Biochemist: The target is cytidine deaminase from Haladaptatus: MDELVEQAREVQEQAHVPYSDYPVGAALRTVDGTVFVGCNIENANYSNSLHAEEVAIAEAIKQGHREFERLAVSSARRDGVTPCGMCRQTLAEFCDEALEVVCDEGDGEATTYTLGELLPNTITEEMLE

The starting minibinder is: SYSREEKLYIYISWARGDIRDLEREIREAERDGDEREVRADKYELGMTQHWLYNLRVELRALQ

Predicted starting complex, target first:
């Protein structure tokens, strides 16, 4: 099992999810090998709620890291969880399109994308509605 | 690279897609009697709807 996925699985145990009961963990590795973890921290006010990926990247940025190579995401409640659109927006702000995004499939399996694969390549007429 | 306005159209598309997926998942979970899944999906739906609203406010401010 990917070491980063294991760290994401472990940190989700610290999640604060009284509203959804849906813990998510994230583990973010910088290009120099440093790992930062995060779990979701919910708020009754949706706009103040923090996703696991946001928590991990916020700590990394606070500590001066600006270049990232790999992110793992995991939830005990659902196999194959991927970053949601909000988190994809945040990741696109701070991370290179080459960032590897590893999504825990459960049972020791994982699917790896690049961030570039998770971002649209063109604007379509549907997007303009 | 995309302009700020072009990025907002992309993000709005993501939010709309996520909402459609969550609404489908809620209907399926309700049909299955999976109350924990319904609770989780409704909370995420609320967050996603709020995100979409803010994206649209920002887009209008640019136009």
């Amino acid at each position: 099992m990917d070491e980063l996925v294991e760290q994401a699985r472990e940190v989700q145990e610290q999640a604060h999810v009284p509203y959804s009961d849906y813990p998510v963990g994230a583990a973010l590795r910088t290009v120099d090998g440093t790992v930062f973890v995060g779990c979701n921290i919910e708020n009754a006010n949706y706009s103040n709620s923090l996703h696991a990926e946001e928590v991990a990247i916020a700590e990394a940025i606070k500590q001066g890291h600006r270049e990232f190579e790999r992110l793992a995401v995991s939830s005990a409640r659902r196999d194959g969880v991927t970053p949601c659109g909000m988190c994809r927006q945040t990741l696109a702000e701070f991370c290179d399109e080459a960032l590897e995004v590893v999504c825990d499939e459960g049972d020791g399996e994982a699917t790896t994308y690049t961030l570039g694969e998770l971002l649209p390549n063109t604007i379509t007429e549907e997007m303009l509605e | 690279s995309y302009s700020r306005e072009e990025k907002l159209y992309i993000y709005i598309s993501w939010a709309r897609g996520d909402i459609r997926d969550l609404e489908r998942e809620i209907r399926e979970a309700e049909r299955d009697g999976d109350e924990r899944e319904v609770r989780a999906d409704k909370y995420e739906l609320g967050m996603t709807q709020h995100w979409l609203y803010n994206l649209r406010v920002e887009l209008r401010a640019l136009q």

Structural biologist: Every structure and effect here is computed, reflecting how a model judges the interface rather than any measurement.

Biochemist: What does E37->D + H50->L do to the binder?

Structural biologist: Predicted affinity falls. In the binder's second helix, E37 forms a salt bridge with target R78, and H50 rests against target S47. Shortening the acid or losing the polar ring could hurt, but the variant has no reliable pose to tell us. The starting design remains the current lead.

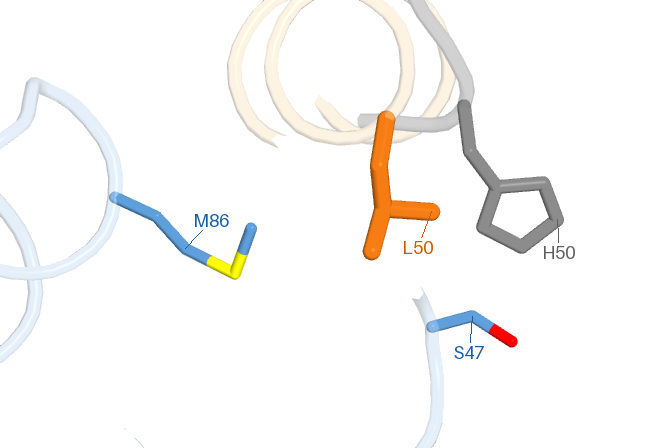
H50->L near target S47 and M86, with the old side chain gray, the new one orange and target residues blue. Each close-up shows one of several predicted models, with close polar atoms joined by dashes; the text goes by what most predictions agree on, which may be fewer bonds.

Biochemist: And W14->Y + M47->E?

Structural biologist: This is predicted to bind better and becomes the current lead. In the first helix, W14 lies against target G85, R88, L119 and P120; the smaller tyrosine keeps P120 and hydrogen-bonds to the L118 backbone. In the second, E47 retains methionine's contacts with target Y46 and H51 while adding hydrogen bonds to S49 and H51. Either substitution could explain the gain.

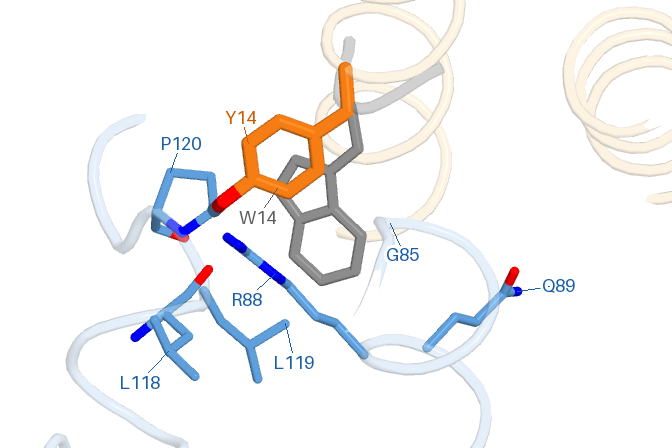
W14->Y among target G85, R88, L118, L119 and P120.

Biochemist: What about Y43->V + L55->W?

Structural biologist: It is far less likely to bind, by the model, and cannot be placed with confidence. Binder Y43 nestles among target Y19, S20, E42 and Y46, hydrogen-bonding to S49 and the N43 backbone. Valine probably cannot fill that space, though tryptophan also adds bulk where L55 only grazes target Q89.

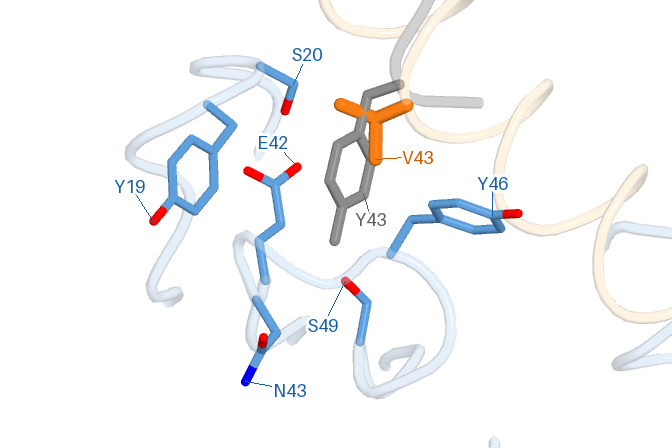
Y43->V beside target Y19, S20, E42 and Y46.

Biochemist: How does E6->Y + E47->Q fare?

Structural biologist: It is predicted to bind worse. Binder position 6 touches target I123 either way. Neutral Q47 keeps a hydrogen bond to target H51 but loses the one to S49, suggesting the carboxylate fits better. However, binder Y2 also loses packing against I123, and Y14 its backbone bond, so the cause is uncertain.

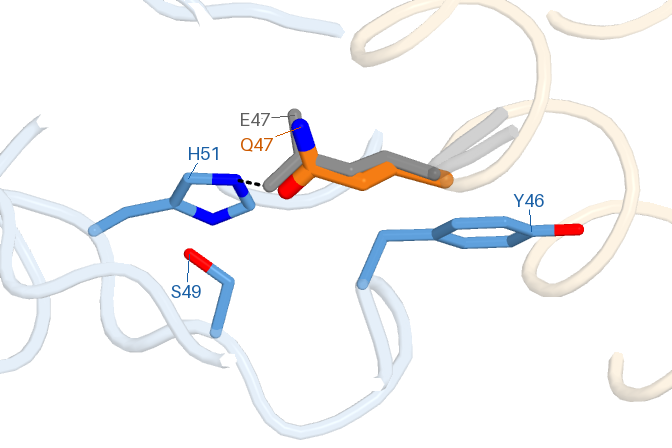
E47->Q beside target Y46, S49 and H51.

Biochemist: Take D18->P + E47->A.

Structural biologist: Predicted affinity falls sharply, with no dependable pose. Alanine cannot make E47's hydrogen bonds. Binder D18 only brushes target G85, but proline there may distort the first helix.

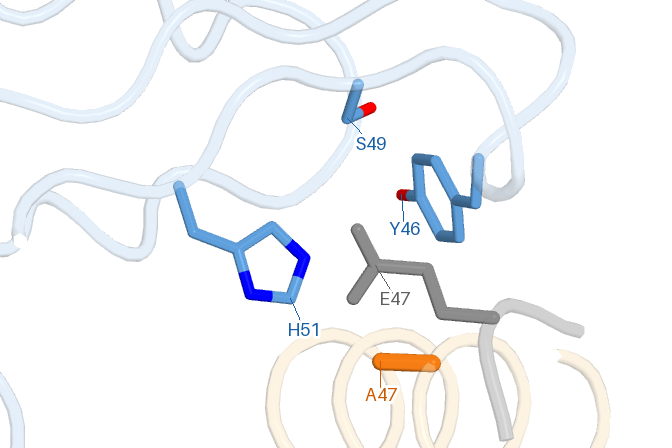
E47->A near target Y46, S49 and H51.

Biochemist: What happens with Y14->N + Y43->F?

Structural biologist: The pair is predicted to bind much worse, and its placement is uncertain. Asparagine removes the ring lying against target P120, while phenylalanine removes the hydroxyl available to target S49 and N43. This step cannot separate those losses.

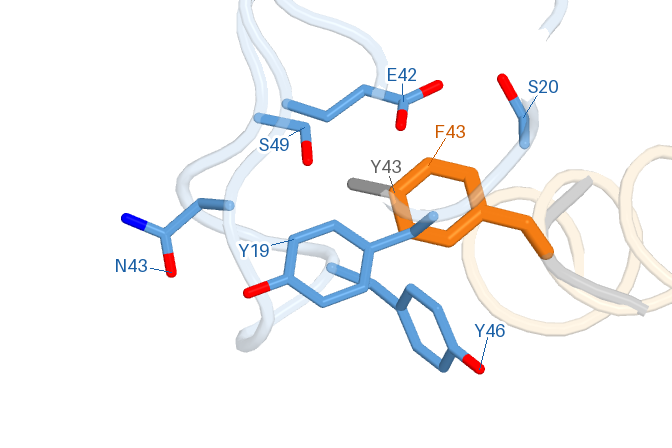
Y43->F among target Y19, E42, N43, Y46 and S49.

Biochemist: And Y9->K + R39->H?

Structural biologist: By the model, binding is much less likely, and no clear pose emerges. Binder Y9 covers hydrophobic target L128, while R39 hydrogen-bonds to the backbone of target P18 and Y19. Lysine may suit the former site poorly, and histidine may be too short for the latter.

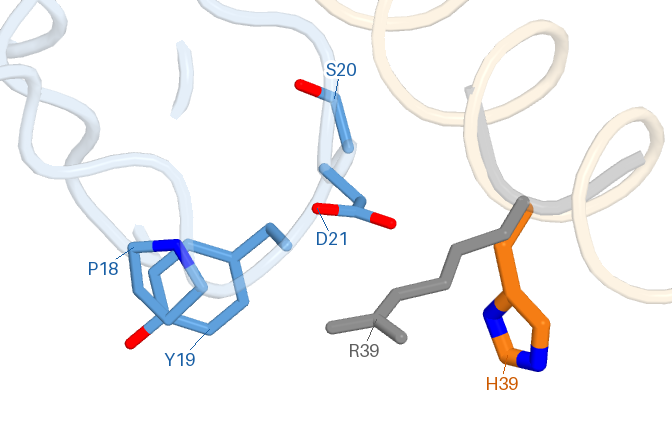
R39->H near target P18, Y19, S20 and D21, with the variant laid onto the earlier design's pose.

Biochemist: What does R36->Q + L55->M give?

Structural biologist: A fall in predicted affinity. Binder R36 forms a salt bridge with target D21, despite lying against positively charged R77. Glutamine trades this for backbone hydrogen bonds to S20 and D21, perhaps a poor exchange. Methionine, like leucine, hardly reaches target Q89, and binder Y14 again loses its backbone bond.

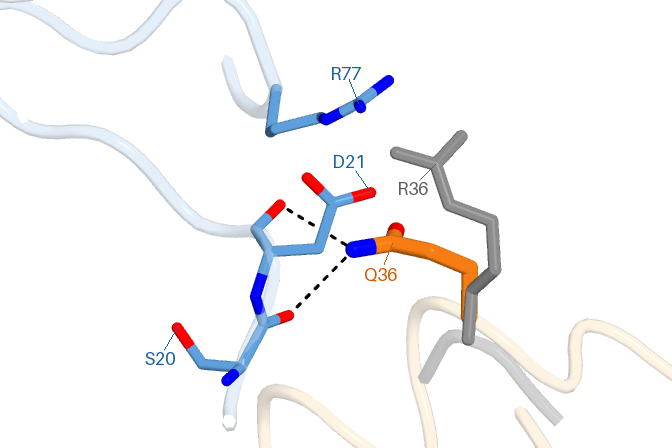
R36->Q beside target S20, D21 and R77.

Biochemist: How about R36->H + R39->W + K42->R + H50->K?

Structural biologist: That is predicted to bind far worse. Both arginines gripping the target's P18 to D21 loop disappear, a plausible cause. Yet binder K42, skimming target Y46, and H50, against target S47, change too, and there is no trustworthy pose to inspect.

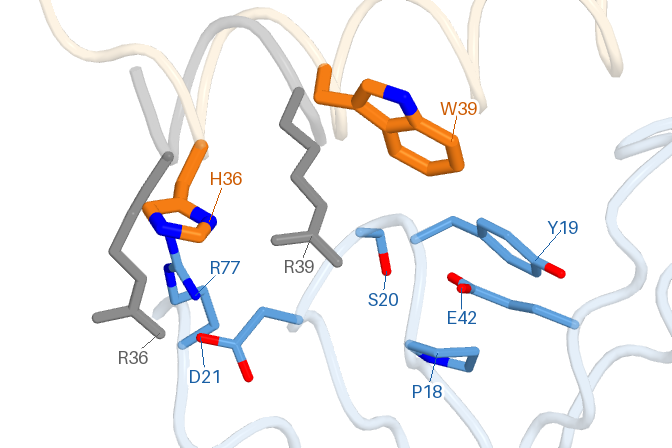
R39->W + R36->H near target P18, Y19, S20, D21 and R77.

Biochemist: And Y2->E + R4->Q + E6->R + R36->E?

Structural biologist: The model makes this less likely to bind. Near the binder's N-terminus, E2 gives up tyrosine's packing and backbone bonds along target N121 to I123, and Q4 loses a salt bridge to target E93. E36 forfeits the D21 bridge and scarcely meets R77. R6 gains a bond to the target's N121 backbone, apparently too little compensation.

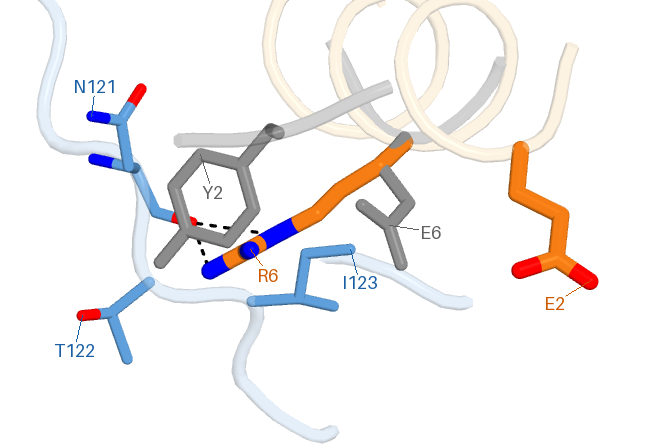
Y2->E + E6->R beside target N121, T122 and I123, with the old binder laid onto the new pose.

Biochemist: What about I10->K + S13->Y + D18->E + Y43->F?

Structural biologist: Predicted affinity rises substantially, making this the current lead. In the first helix, K10 hydrogen-bonds to the target's P120 backbone and lies along I123 and M127. Y13 keeps serine's contact with target M127 and adds packing and a hydrogen bond with E126. The longer E18 bonds to the target's G85 backbone. Binder Y14 gains M127 but loses its L118 bond, and E47 loses its S49 bond.

F43 preserves the ring's packing without tyrosine's hydrogen bonds. No substitution earns sole credit, but that hydroxyl looks dispensable here, casting suspicion on Y14->N in the earlier pair.

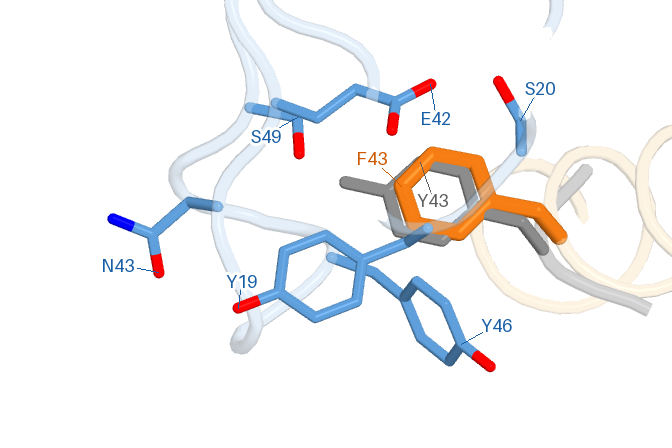
Y43->F beside target Y19, S20, E42, Y46 and S49.

Biochemist: What comes of F43->S + E44->D?

Structural biologist: It is predicted to bind much worse. Serine makes only glancing contact with the ring's site, and binder R39 loses its hold on the target's P18 to S20 loop. D44 gains a salt bridge with target R78, where glutamate merely skimmed C84, but that seems unable to replace the aromatic packing.

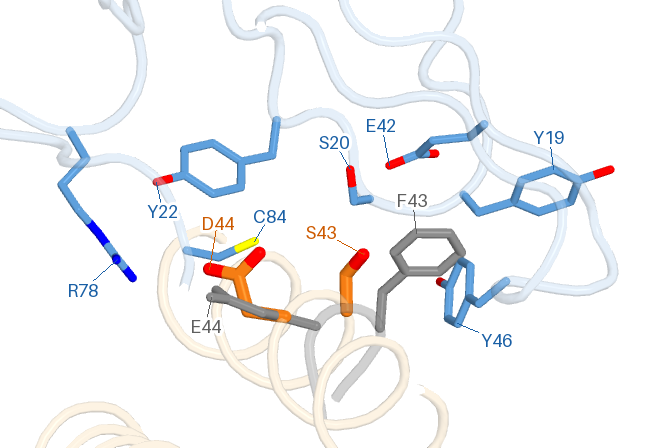
F43->S + E44->D near target Y19, E42, Y46, R78 and C84.

Biochemist: And K7->W + R39->K + A40->K + F43->E?

Structural biologist: Predicted affinity drops steeply, leaving no credible pose. Glutamate replaces the ring with a negative charge near target E42. K39 offers fewer hydrogen-bonding options than arginine, and K40 may crowd target Y22, which alanine touches. Binder K7 has little contact with target I123 to lose. Their separate effects are unknown.

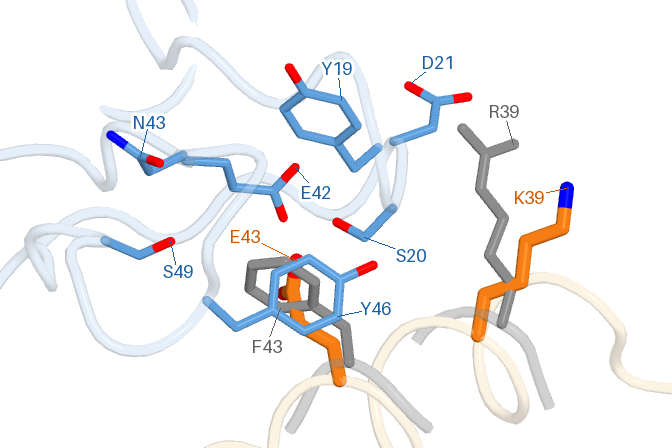
F43->E + R39->K near target Y19, S20, D21, E42 and Y46.

Biochemist: How does Y14->R + E18->K turn out?

Structural biologist: It is far less likely to bind, by the model, which finds no settled position for it. Binder Y14 lies against target L119 and M127, while E18 bonds to the G85 backbone. Positive charges may suit neither site.

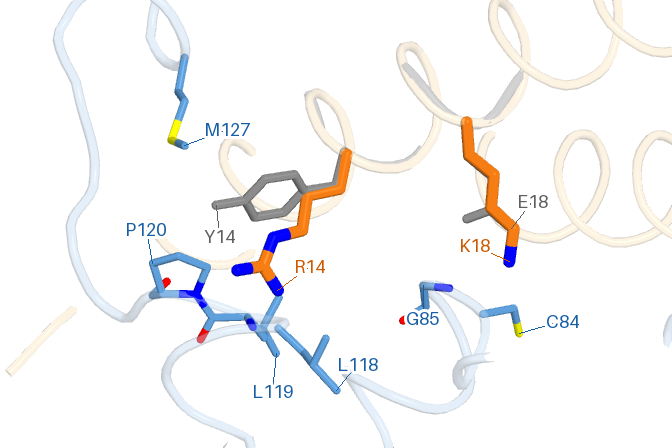
Y14->R + E18->K near target G85, L119 and M127, with the variant laid onto the earlier design's pose.

Biochemist: What about Y2->E + E37->D + A40->N + W51->R?

Structural biologist: This is predicted to bind far worse, with its pose unresolved. Binder W51 covers target G85 and M86 and hydrogen-bonds to Q89, a fit arginine probably cannot reproduce. The other substitutions also put contacts with target I123, R78 and Y22 at risk.

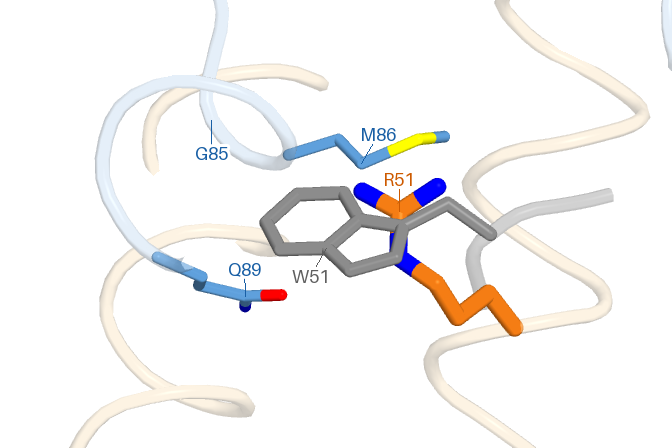
W51->R beside target G85, M86 and Q89.

Biochemist: And G46->A + E58->Q?

Structural biologist: Predicted affinity rises, and this becomes the current lead. The contacts do not explain it: binder position 46 just grazes target Y46 before and after, and position 58 has no consistent partner. Alanine may stabilize the second helix better than glycine.

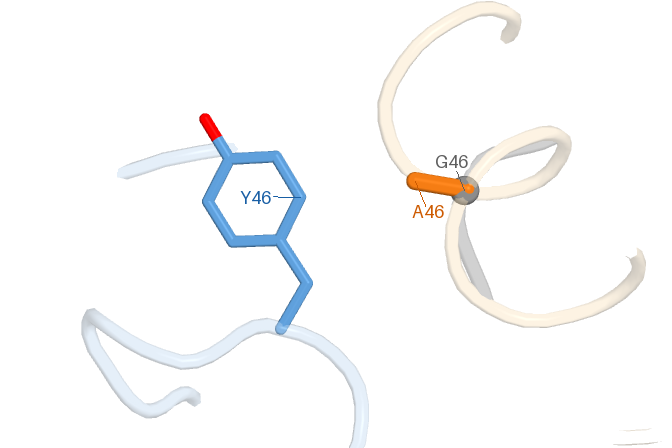
G46->A near target Y46.

Biochemist: Which design comes out best overall?

Structural biologist: That one, carrying W14->Y + M47->E, then I10->K + S13->Y + D18->E + Y43->F, then G46->A + E58->Q. It has a confidently modelled interface and is predicted to bind far better than the start: SYSREEKLYKYIYYARGEIRDLEREIREAERDGDEREVRADKFELAETQHWLYNLRVQLRALQ

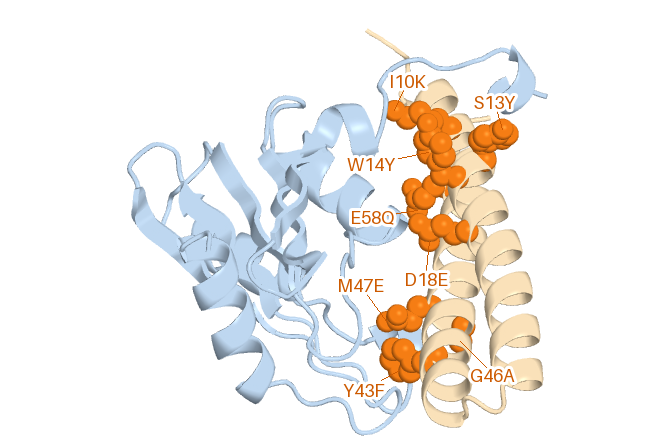
The whole final complex, with the target pale blue, the binder pale orange and side chains that differ from the start as orange spheres.

Biochemist: So what does this target want from a binder?

Structural biologist: The predictions favor an aromatic ring at binder position 43, among target Y19, S20, E42 and Y46, and W51 over target G85 and M86. Around these, they favor long polar side chains: R36 and E37 for salt bridges to target D21 and R78, R39 for the P18 and Y19 backbone, and E47 for H51. Small alanines suit binder positions 40 and 46.

At the binder's other end, they favor tyrosines at 2, 9, 13 and 14 against the target's L119 to L128 stretch, with K10 and E18 reaching the backbone at target P120 and G85.

They argue against small or charged replacements for the rings at 14, 43 and 51, proline in the first helix, and giving up the arginines at 36 and 39. Since every step combines substitutions, each single-position preference remains an inference.